The target is the heterokaryon incompatibility protein from Aspergillus subgen. Circumdati.

Target sequence: MDLPRYRYEPLSEPSDIRVIELGTNKERIEAYISHVSISNSSFQALSYTWGNQEQANEAIILDEHGSSIGSIPLTKNLSDALGNLRDARELKSKVLWIDQICINQLDEKEKSHQAAMMKDIYSCAKQVITYLGPVVVPKEKR

Starting nanobody, numbered sequentially along its chain: DVQLQASGGGSVQAGGSLRLSCVASQNPLEDMVVGWYRQVPGSQRERVALIHYDAKLYAGSVEGRFTISRDNAKNSIYLQMNNLKPEDSAVYYCRARDDNIYWGQGTQVTVSS

In silico complex, binder last:
């Protein structure tokens, strides 16, 4: 049975955002989605070039019990970025804000509100991780 | 087979404070994603707070009032709950996750008006 597209639940508070926690499964991109307060939470924000818009993969969303509850399509650039971040040893916490995933792109009211918050989101992030797209740095020591 | 024991619940008047503790036996919590969830009867469990290394997440409903912290030497995670409101009344559960998911037993928090 095919896994349906993830159905977003509405954000409850004006200062709420979504973040993801990357799972550890190396065979596919798995993530947990949480609604959190922007002002008291620490997370990392991903900055990436949109590059190739072609859909290349999907993120499998898990519930708090580990069950698959939906999928979110990923562009190739984002899929590559998430795979690299999941596997990166130097990045201990995999809690991320990513506009393509964390904003319900089909909800125009939410989109407008979250777009107005983006400066605050990047300012509140503990770190902004920049992914430079398809150029892969050779890993000679790894 | 991580066993989680939550404690620190109780009754308090609105505006009061409580501190929840979650202690793991056997396995270290240091590398796990650990969080606090709460549930009122007839509702789904709501994530309240989560800690993983230096990342801390809080639900908007507890913004500025709750603080999650970790003490790796005691293999413990804490939830400091300040300025409690009647709507914070619930059974609170701690949860730890690595490749598997582990739940503690609940501890009741009751906030009276």
């Amino acid at each position: 049975m095919d896994l349906p597209r993830y159905r977003y639940e509405p954000l409850s508070e004006p200062s709420d955002i979504r973040v993801i926690e990357l799972g550890t499964n190396k065979e596919r991109i798995e993530a947990y989605i949480s609604h959190v307060s922007i002002s008291n939470s620490s997370f990392q924000a991903l900055s990436y070039t949109w590059g190739n818009q072609e859909q290349a993969n999907e993120a499998i969303i898990l519930d708090e019990h580990g069950s698959s509850i939906g999928s979110i399509p990923l562009t190739k650039n984002l899929s590559d970025a998430l795979g690299n971040l999941r596997d990166a040893r130097e990045l201990k916490s995999k809690v991320l804000w990513i506009d393509q995933i964390c904003i319900n792109q089909l909800d125009e009211k939410e989109k407008s509100h979250q777009a107005a918050m983006m400066k605050d989101i990047y300012s509140c992030a503990k770190q902004v991780i920049t992914y430079l797209g398809p150029v892969v740095v050779p890993k000679e020591k790894r | 087979d991580v066993q989680l024991q939550a404690s620190g619940g109780g009754s308090v008047q609105a505006g009061g404070s409580l501190r929840l503790s979650c202690v793991a036996s056997q396995n270290p919590l240091e590398d796990m994603v650990v969080g606090w969830y709460r549930q009122v009867p007839g509702s789904q469990r709501e994530r309240v707070a989560l800690i993983h290394y230096d990342a801390k997440l809080y639900a908007g409903s507890v913004e500025g009032r709750f603080t999650i912290s970790r003490d790796n030497a005691k293999n413990s995670i804490y939830l400091q709950m300040n300025n409690l409101k009647p709507e914070d009344s619930a059974v609170y559960y701690c949860r730890a996750r690595d490749d598997n998911i582990y739940w503690g037993q609940g501890t009741q928090v009751t906030v009276s008006s």

All structures and effects described here come from computation, not from experiment.

## Mutant 1: H52F and Y53G

In the binder's CDR2, H52 grazes target K92, S93 and K94, while Y53 rests against K92. If we make H52F and Y53G, do we lose affinity?

Yes, predicted affinity falls sharply, and no reliable binding pose emerges. Losing the polar histidine or the tyrosine ring could be responsible, but the two effects cannot be separated. We keep the starting design.

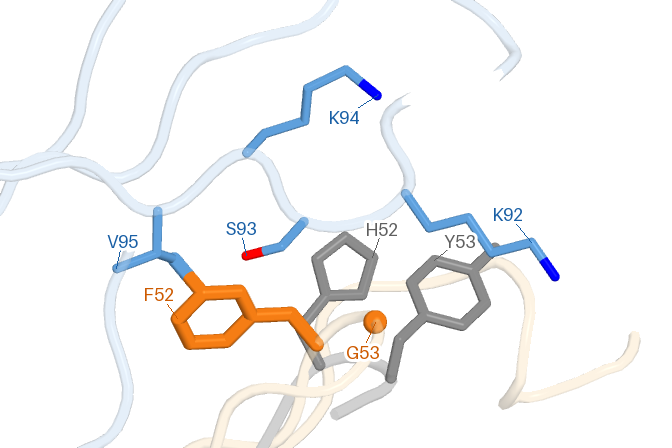
H52F and Y53G beside target K92, S93, K94 and V95, with old side chains in gray, new ones in orange and target residues in blue. In every panel, a dashed line is a polar contact in that particular model; the text follows the consensus of the predictions, so the two can differ.

## Mutant 2: R97V and I101S

In CDR3, R97 forms a salt bridge with target E21 and lies against Y32, while I101 touches target H65. What do R97V and I101S together mean for binding?

Greatly reduced binding is predicted, with no dependable model of the complex. The pair removes a positive charge and a hydrophobic side chain, probably loosening CDR3's hold.

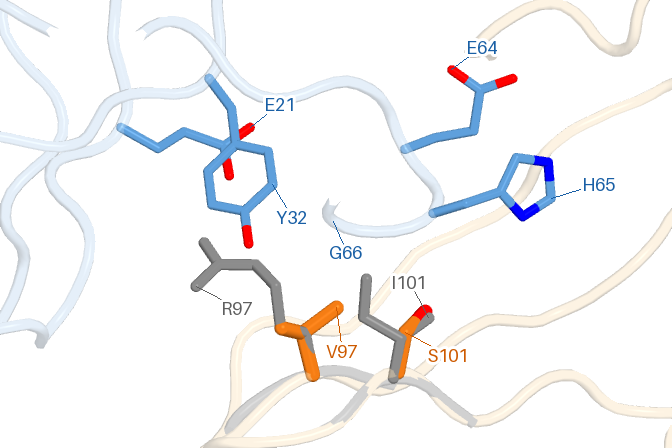
R97V and I101S, overlaid on the earlier pose, near target E21, Y32 and H65.

## Mutant 3: L57Y

CDR2 residue L57 sits against three target valines, V19, V36 and V95. Does the L57Y mutant bind less well than the best design so far?

Yes, it is predicted to bind far less well, and its placement is uncertain. Leucine is a natural partner for valines, whereas tyrosine's rigid ring and polar tip probably fit poorly among them.

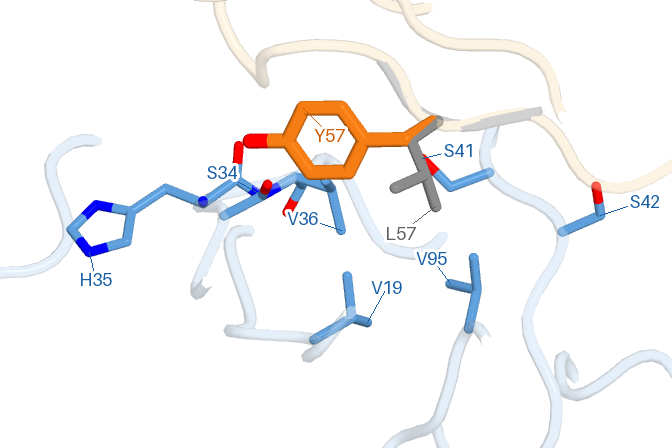
L57Y, overlaid on the earlier pose, with target V19, V36 and V95.

## Mutant 4: D54E

D54, in CDR2, makes a backbone hydrogen bond to target S42 and a salt bridge with target K126. Is D54E worth making?

Probably, yes: a gain in binding is predicted. Glutamate carries the same charge on a longer side chain, and it keeps the S42 bond but loses the salt bridge. These contacts do not explain the gain. D54E is carried forward.

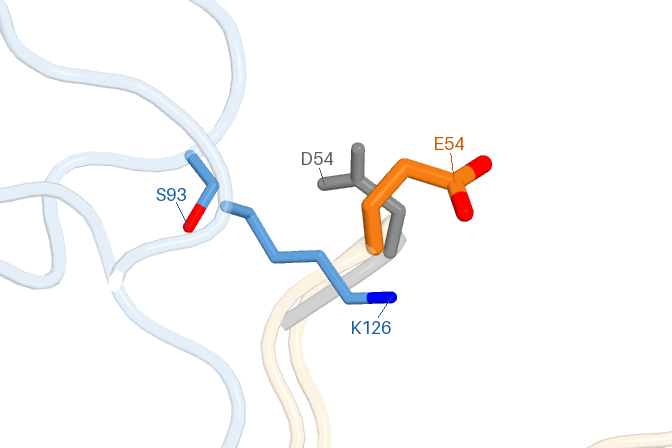
D54E with target S93 and K126.

## Mutant 5: H52Q and R97Y

Binder H52 only brushes the target's K92–K94 loop, while binder R97 engages target E21 and Y32. Do H52Q and R97Y strengthen the binder's hold?

No, modelled binding gets much weaker, and no convincing pose is found. Tyrosine cannot supply a positive charge for E21, which is a plausible cause, although neither replacement is tested alone here.

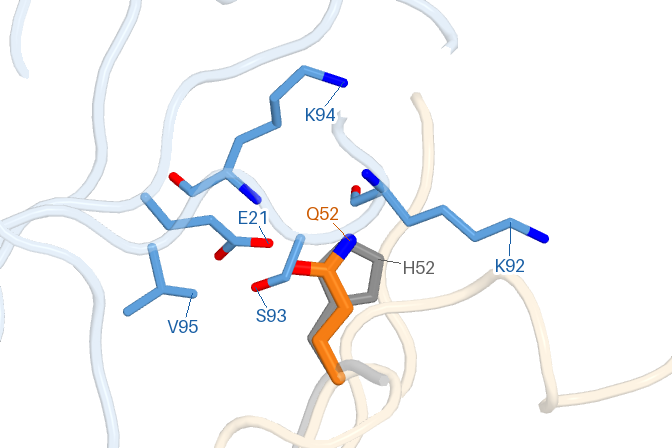
H52Q, overlaid on the earlier pose, near target E21 and K92–V95.

## Mutant 6: D99G

D99, in CDR3, hydrogen-bonds to target T24. Would D99G hurt the binder's grip?

Yes, it is expected to weaken binding. G99 hardly reaches T24. Aspartate suits a threonine neighbor because it can accept a hydrogen bond from the hydroxyl, and losing that bond probably accounts for the decline.

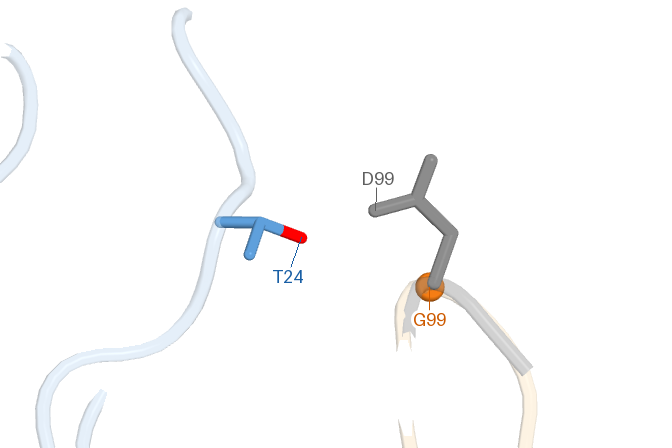
D99G beside target T24.

## Mutant 7: L57D

Binder L57 covers the hydrophobic patch of target V19, V36 and V95. If we make L57D, do we lose affinity?

Yes, computed affinity drops steeply, and the binder cannot be placed reliably. Burying a carboxylate among valines would take away its water without offering a polar partner. Together with L57Y, this suggests that both shape and hydrophobicity matter here.

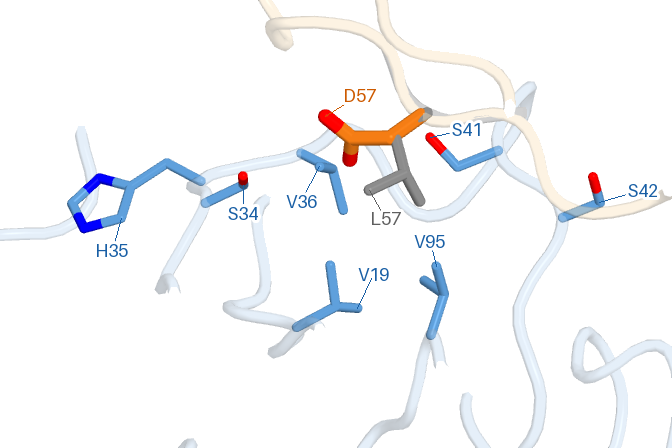
L57D, overlaid on the earlier pose, with target V19, V36 and V95.

## Mutant 8: A55S

The small CDR2 residue A55 touches target V95. What is the consequence of A55S for binding?

Enhanced binding is predicted. S55 keeps the V95 contact and adds a hydrogen bond to target S93. Serine likely suits this spot because it supplies a hydroxyl with very little extra bulk. A55S joins D54E in the best design so far.

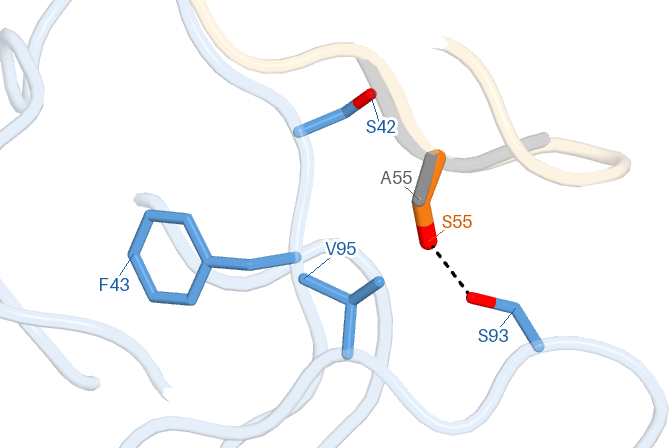
A55S among target S42, F43, S93 and V95.

## Mutant 9: R97V

Binder R97 pairs its charge with target E21 and leans on target Y32. Does a mutant with only R97V added bind less well than the best design so far?

Yes, far less well, by prediction. V97 makes only glancing contact with either residue, apparently lacking both the reach and the charge required. This replacement alone could therefore account for the loss in mutant 2, although the effect of I101S remains unknown.

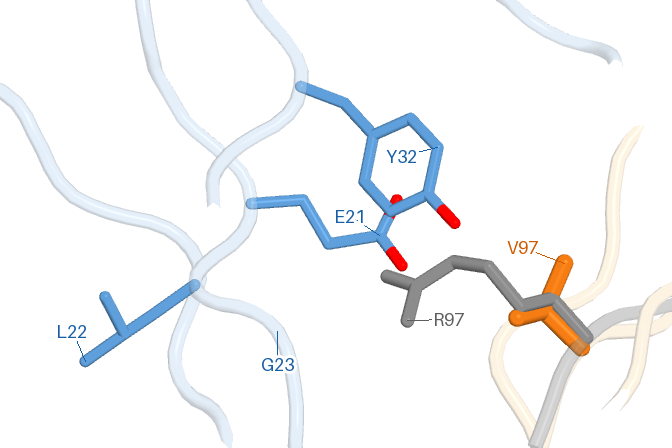
R97V with target E21, L22, G23 and Y32.

## Mutant 10: K56T and D99Q

CDR2 residue K56 makes two hydrogen bonds to target S42 through its backbone, and binder D99 bonds to target T24. Are K56T and D99Q worth making?

Probably not, since binding is predicted to fall. T56 retains only the backbone-to-backbone bond, and Q99 scarcely touches T24. Losing the T24 bond echoes D99G and may be the cause, but K56T could contribute too.

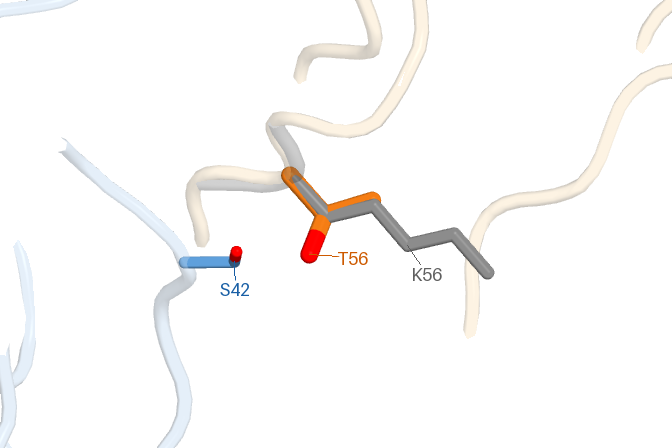
K56T beside target S42.

## Mutant 11: R95Y

R95, in CDR3, lies against target E64 and hydrogen-bonds to its backbone. Does R95Y strengthen the hold on the target?

No, predicted binding gets weaker. Y95 preserves both contacts, but binder framework residue W103 loses a hydrogen bond to target H65. The ring may disturb its neighbors, and removing a positive charge beside the acidic E64 may add to the cost.

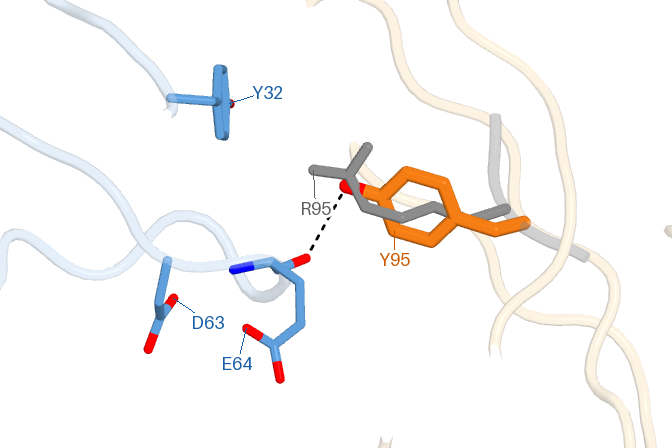
R95Y with target Y32, D63 and E64.

## Mutant 12: Y53K and R95S

Binder Y53 rests on target K92 and S93, while binder R95 holds target E64. Would Y53K and R95S hurt the grip?

Yes, they are predicted to weaken it severely, leaving no trustworthy pose. Lysine would bring a like charge near K92, and serine is probably too short to replace arginine at E64. Either or both could be at fault.

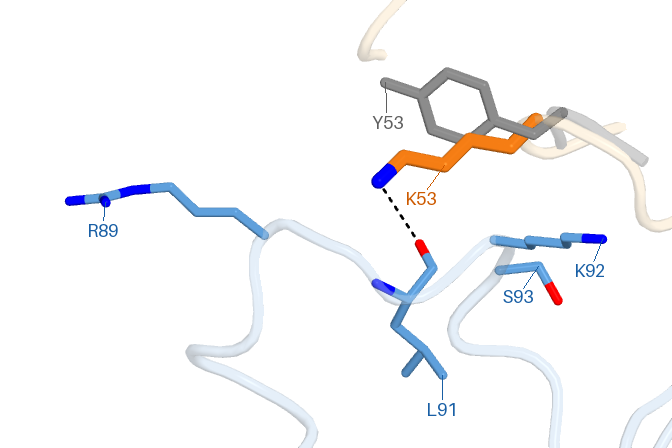
Y53K near target R89, L91, K92 and S93.

## Mutant 13: L57Y again

With E54 and S55 now nearby in the binder, L57 still contacts target V19, V36 and V95. If we make L57Y in this setting, do we lose affinity?

Yes, predicted affinity again falls sharply, and the pose is unresolved. The neighboring replacements do not seem to make the valine patch any more accepting of tyrosine.

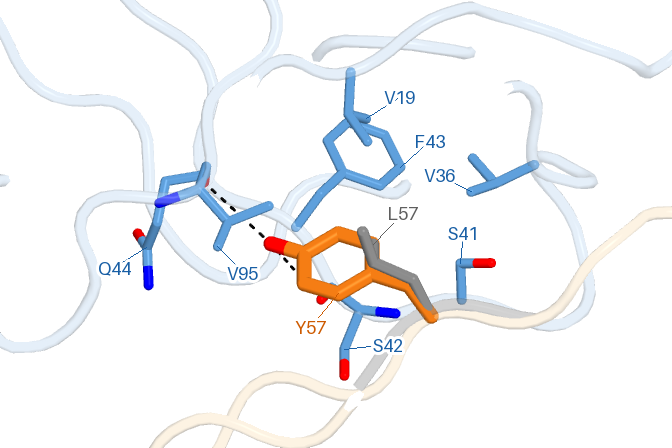
L57Y with target V19, V36, S41–Q44 and V95.

## Mutant 14: H52Q and K56I

Binder H52 skims target K92 through V95, and binder K56 bonds to target S42 through its backbone. What do H52Q and K56I do to binding?

They are predicted to enhance it. Q52 settles against target S93, makes a backbone hydrogen bond to it, and also bonds to the backbone of target K94. I56 keeps only the backbone-to-backbone bond with S42, and framework R45 gains contact with target H65.

Glutamine's flexible amide plausibly suits the loop's polar groups, but the gain belongs to the pair. The result also points toward R97Y as the problem in mutant 5. H52Q and K56I are both carried forward.

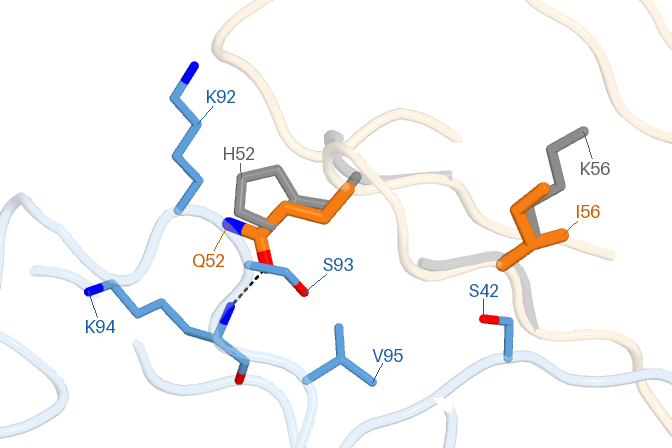
H52Q and K56I with target S42 and K92–V95.

## Mutant 15: L50Y

L50, in CDR2, lies against target E21. Does the L50Y mutant bind less well than the best design so far?

Yes, much less well in the model. Y50 contacts target V95 instead, and the interface rearranges. Binder V33 now touches E21, binder Q52 touches V95, and I56 gains a backbone bond to target S42. However, Q52 loses its backbone bond to target S93, and R45 loses contact with target H65. The larger ring probably displaces interactions worth more than those it creates.

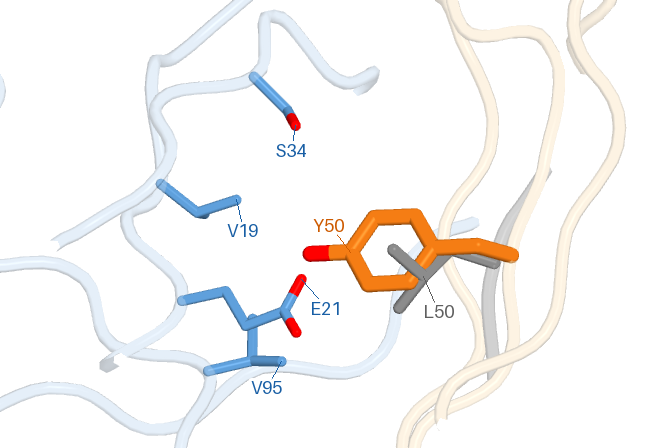
L50Y among target V19, E21, S34 and V95.

## Mutant 16: R97H

Binder R97 still forms its salt bridge with target E21 and contacts target Y32. Is R97H worth making?

Probably not, as a large fall in binding is predicted. H97 touches Y32 and hydrogen-bonds to E21, but the salt bridge is gone. Binder V33 takes over from L50 against E21, and Q52 loses its backbone bond to target S93. As valine also suggested, a shorter, largely neutral side chain seems a poor substitute for arginine.

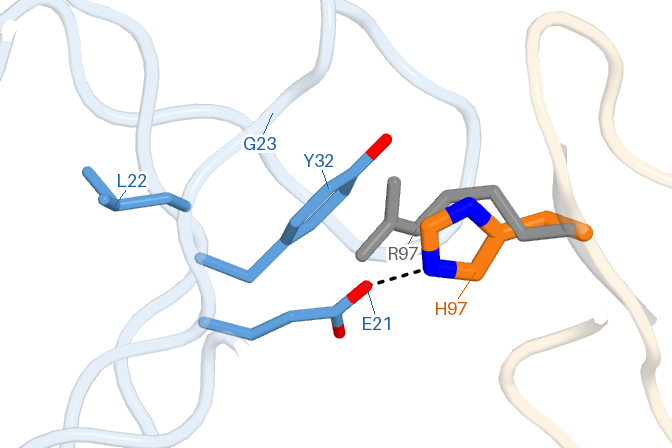
R97H with target E21, L22, G23 and Y32.

## Mutant 17: Q52L and D99Y

Binder Q52 hydrogen-bonds to target S93 and K94, and binder D99 to target T24. Do Q52L and D99Y strengthen the hold?

No, computed binding gets far weaker, with no credible pose. Leucine's side chain cannot hydrogen-bond, and tyrosine is much bulkier than aspartate. Both polar sites may suffer, though their shares of the loss are unknown.

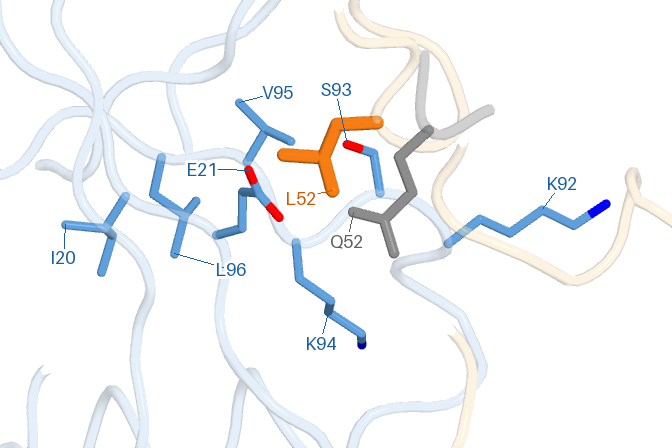
Q52L, overlaid on the earlier pose, near target I20, E21 and K92–L96.

## Mutant 18: S55N

Binder S55 hydrogen-bonds to target S93 and touches target V95. Would S55N hurt the grip?

Yes, it is expected to weaken binding greatly. N55 keeps both contacts and also presses against target S42, to which binder I56 gains a backbone bond. Meanwhile, binder Q52 loses its backbone bond to S93. Since alanine and serine both fare better, asparagine is probably too large and shifts CDR2.

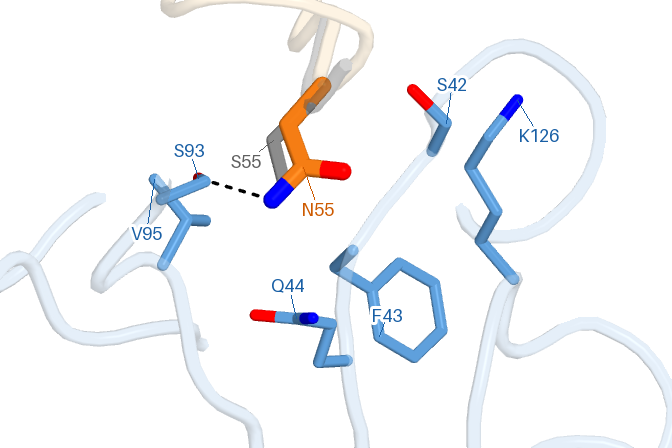
S55N among target S42, F43, Q44, S93 and V95.

## The final design

The best design overall is mutant 14, which carries H52Q, D54E, A55S and K56I, all in CDR2. It is predicted to bind far better than the starting nanobody, and its interface is modelled with confidence.

Final sequence: DVQLQASGGGSVQAGGSLRLSCVASQNPLEDMVVGWYRQVPGSQRERVALIQYESILYAGSVEGRFTISRDNAKNSIYLQMNNLKPEDSAVYYCRARDDNIYWGQGTQVTVSS

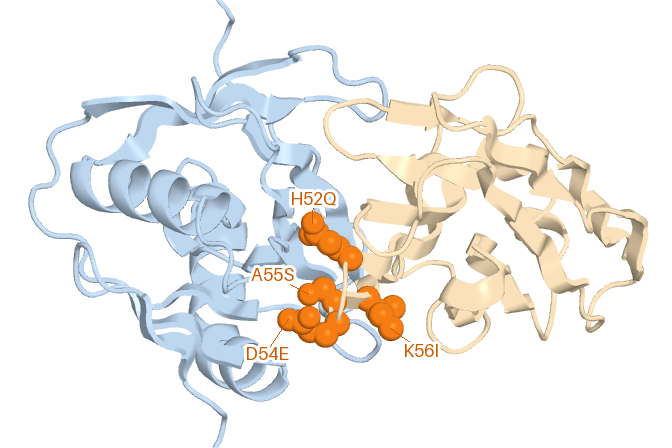
The final complex, with the target in pale blue, the binder in pale orange and side chains that differ from the start as orange spheres.

## What this target wants from a binder

The predictions favor two anchors: leucine at binder position 57 against target V19, V36 and V95, and arginine at 97 to meet target E21 and Y32. They also favor keeping binder L50 beside target E21, R95 beside target E64, and D99 bonded to target T24.

Along the target's K92–K94 loop, they favor polar side chains that fit: a small serine at 55 and glutamine at 52, the latter in combination with isoleucine at 56. Glutamate is preferred to aspartate at 54, for reasons that remain unclear. Binder Y53 and I101 are changed only in pairs, so keeping them is simply the cautious choice. Binder Y58 and framework residues Y37, R45, R47, E63 and W103 also contact the target but are never varied.

The predictions argue against tyrosine at 50 or 57, a negative charge at 57, extra bulk at 55, and giving up the arginines at 95 and 97 or the hydrogen bond at 99. They favor new contacts that leave the neighboring ones intact.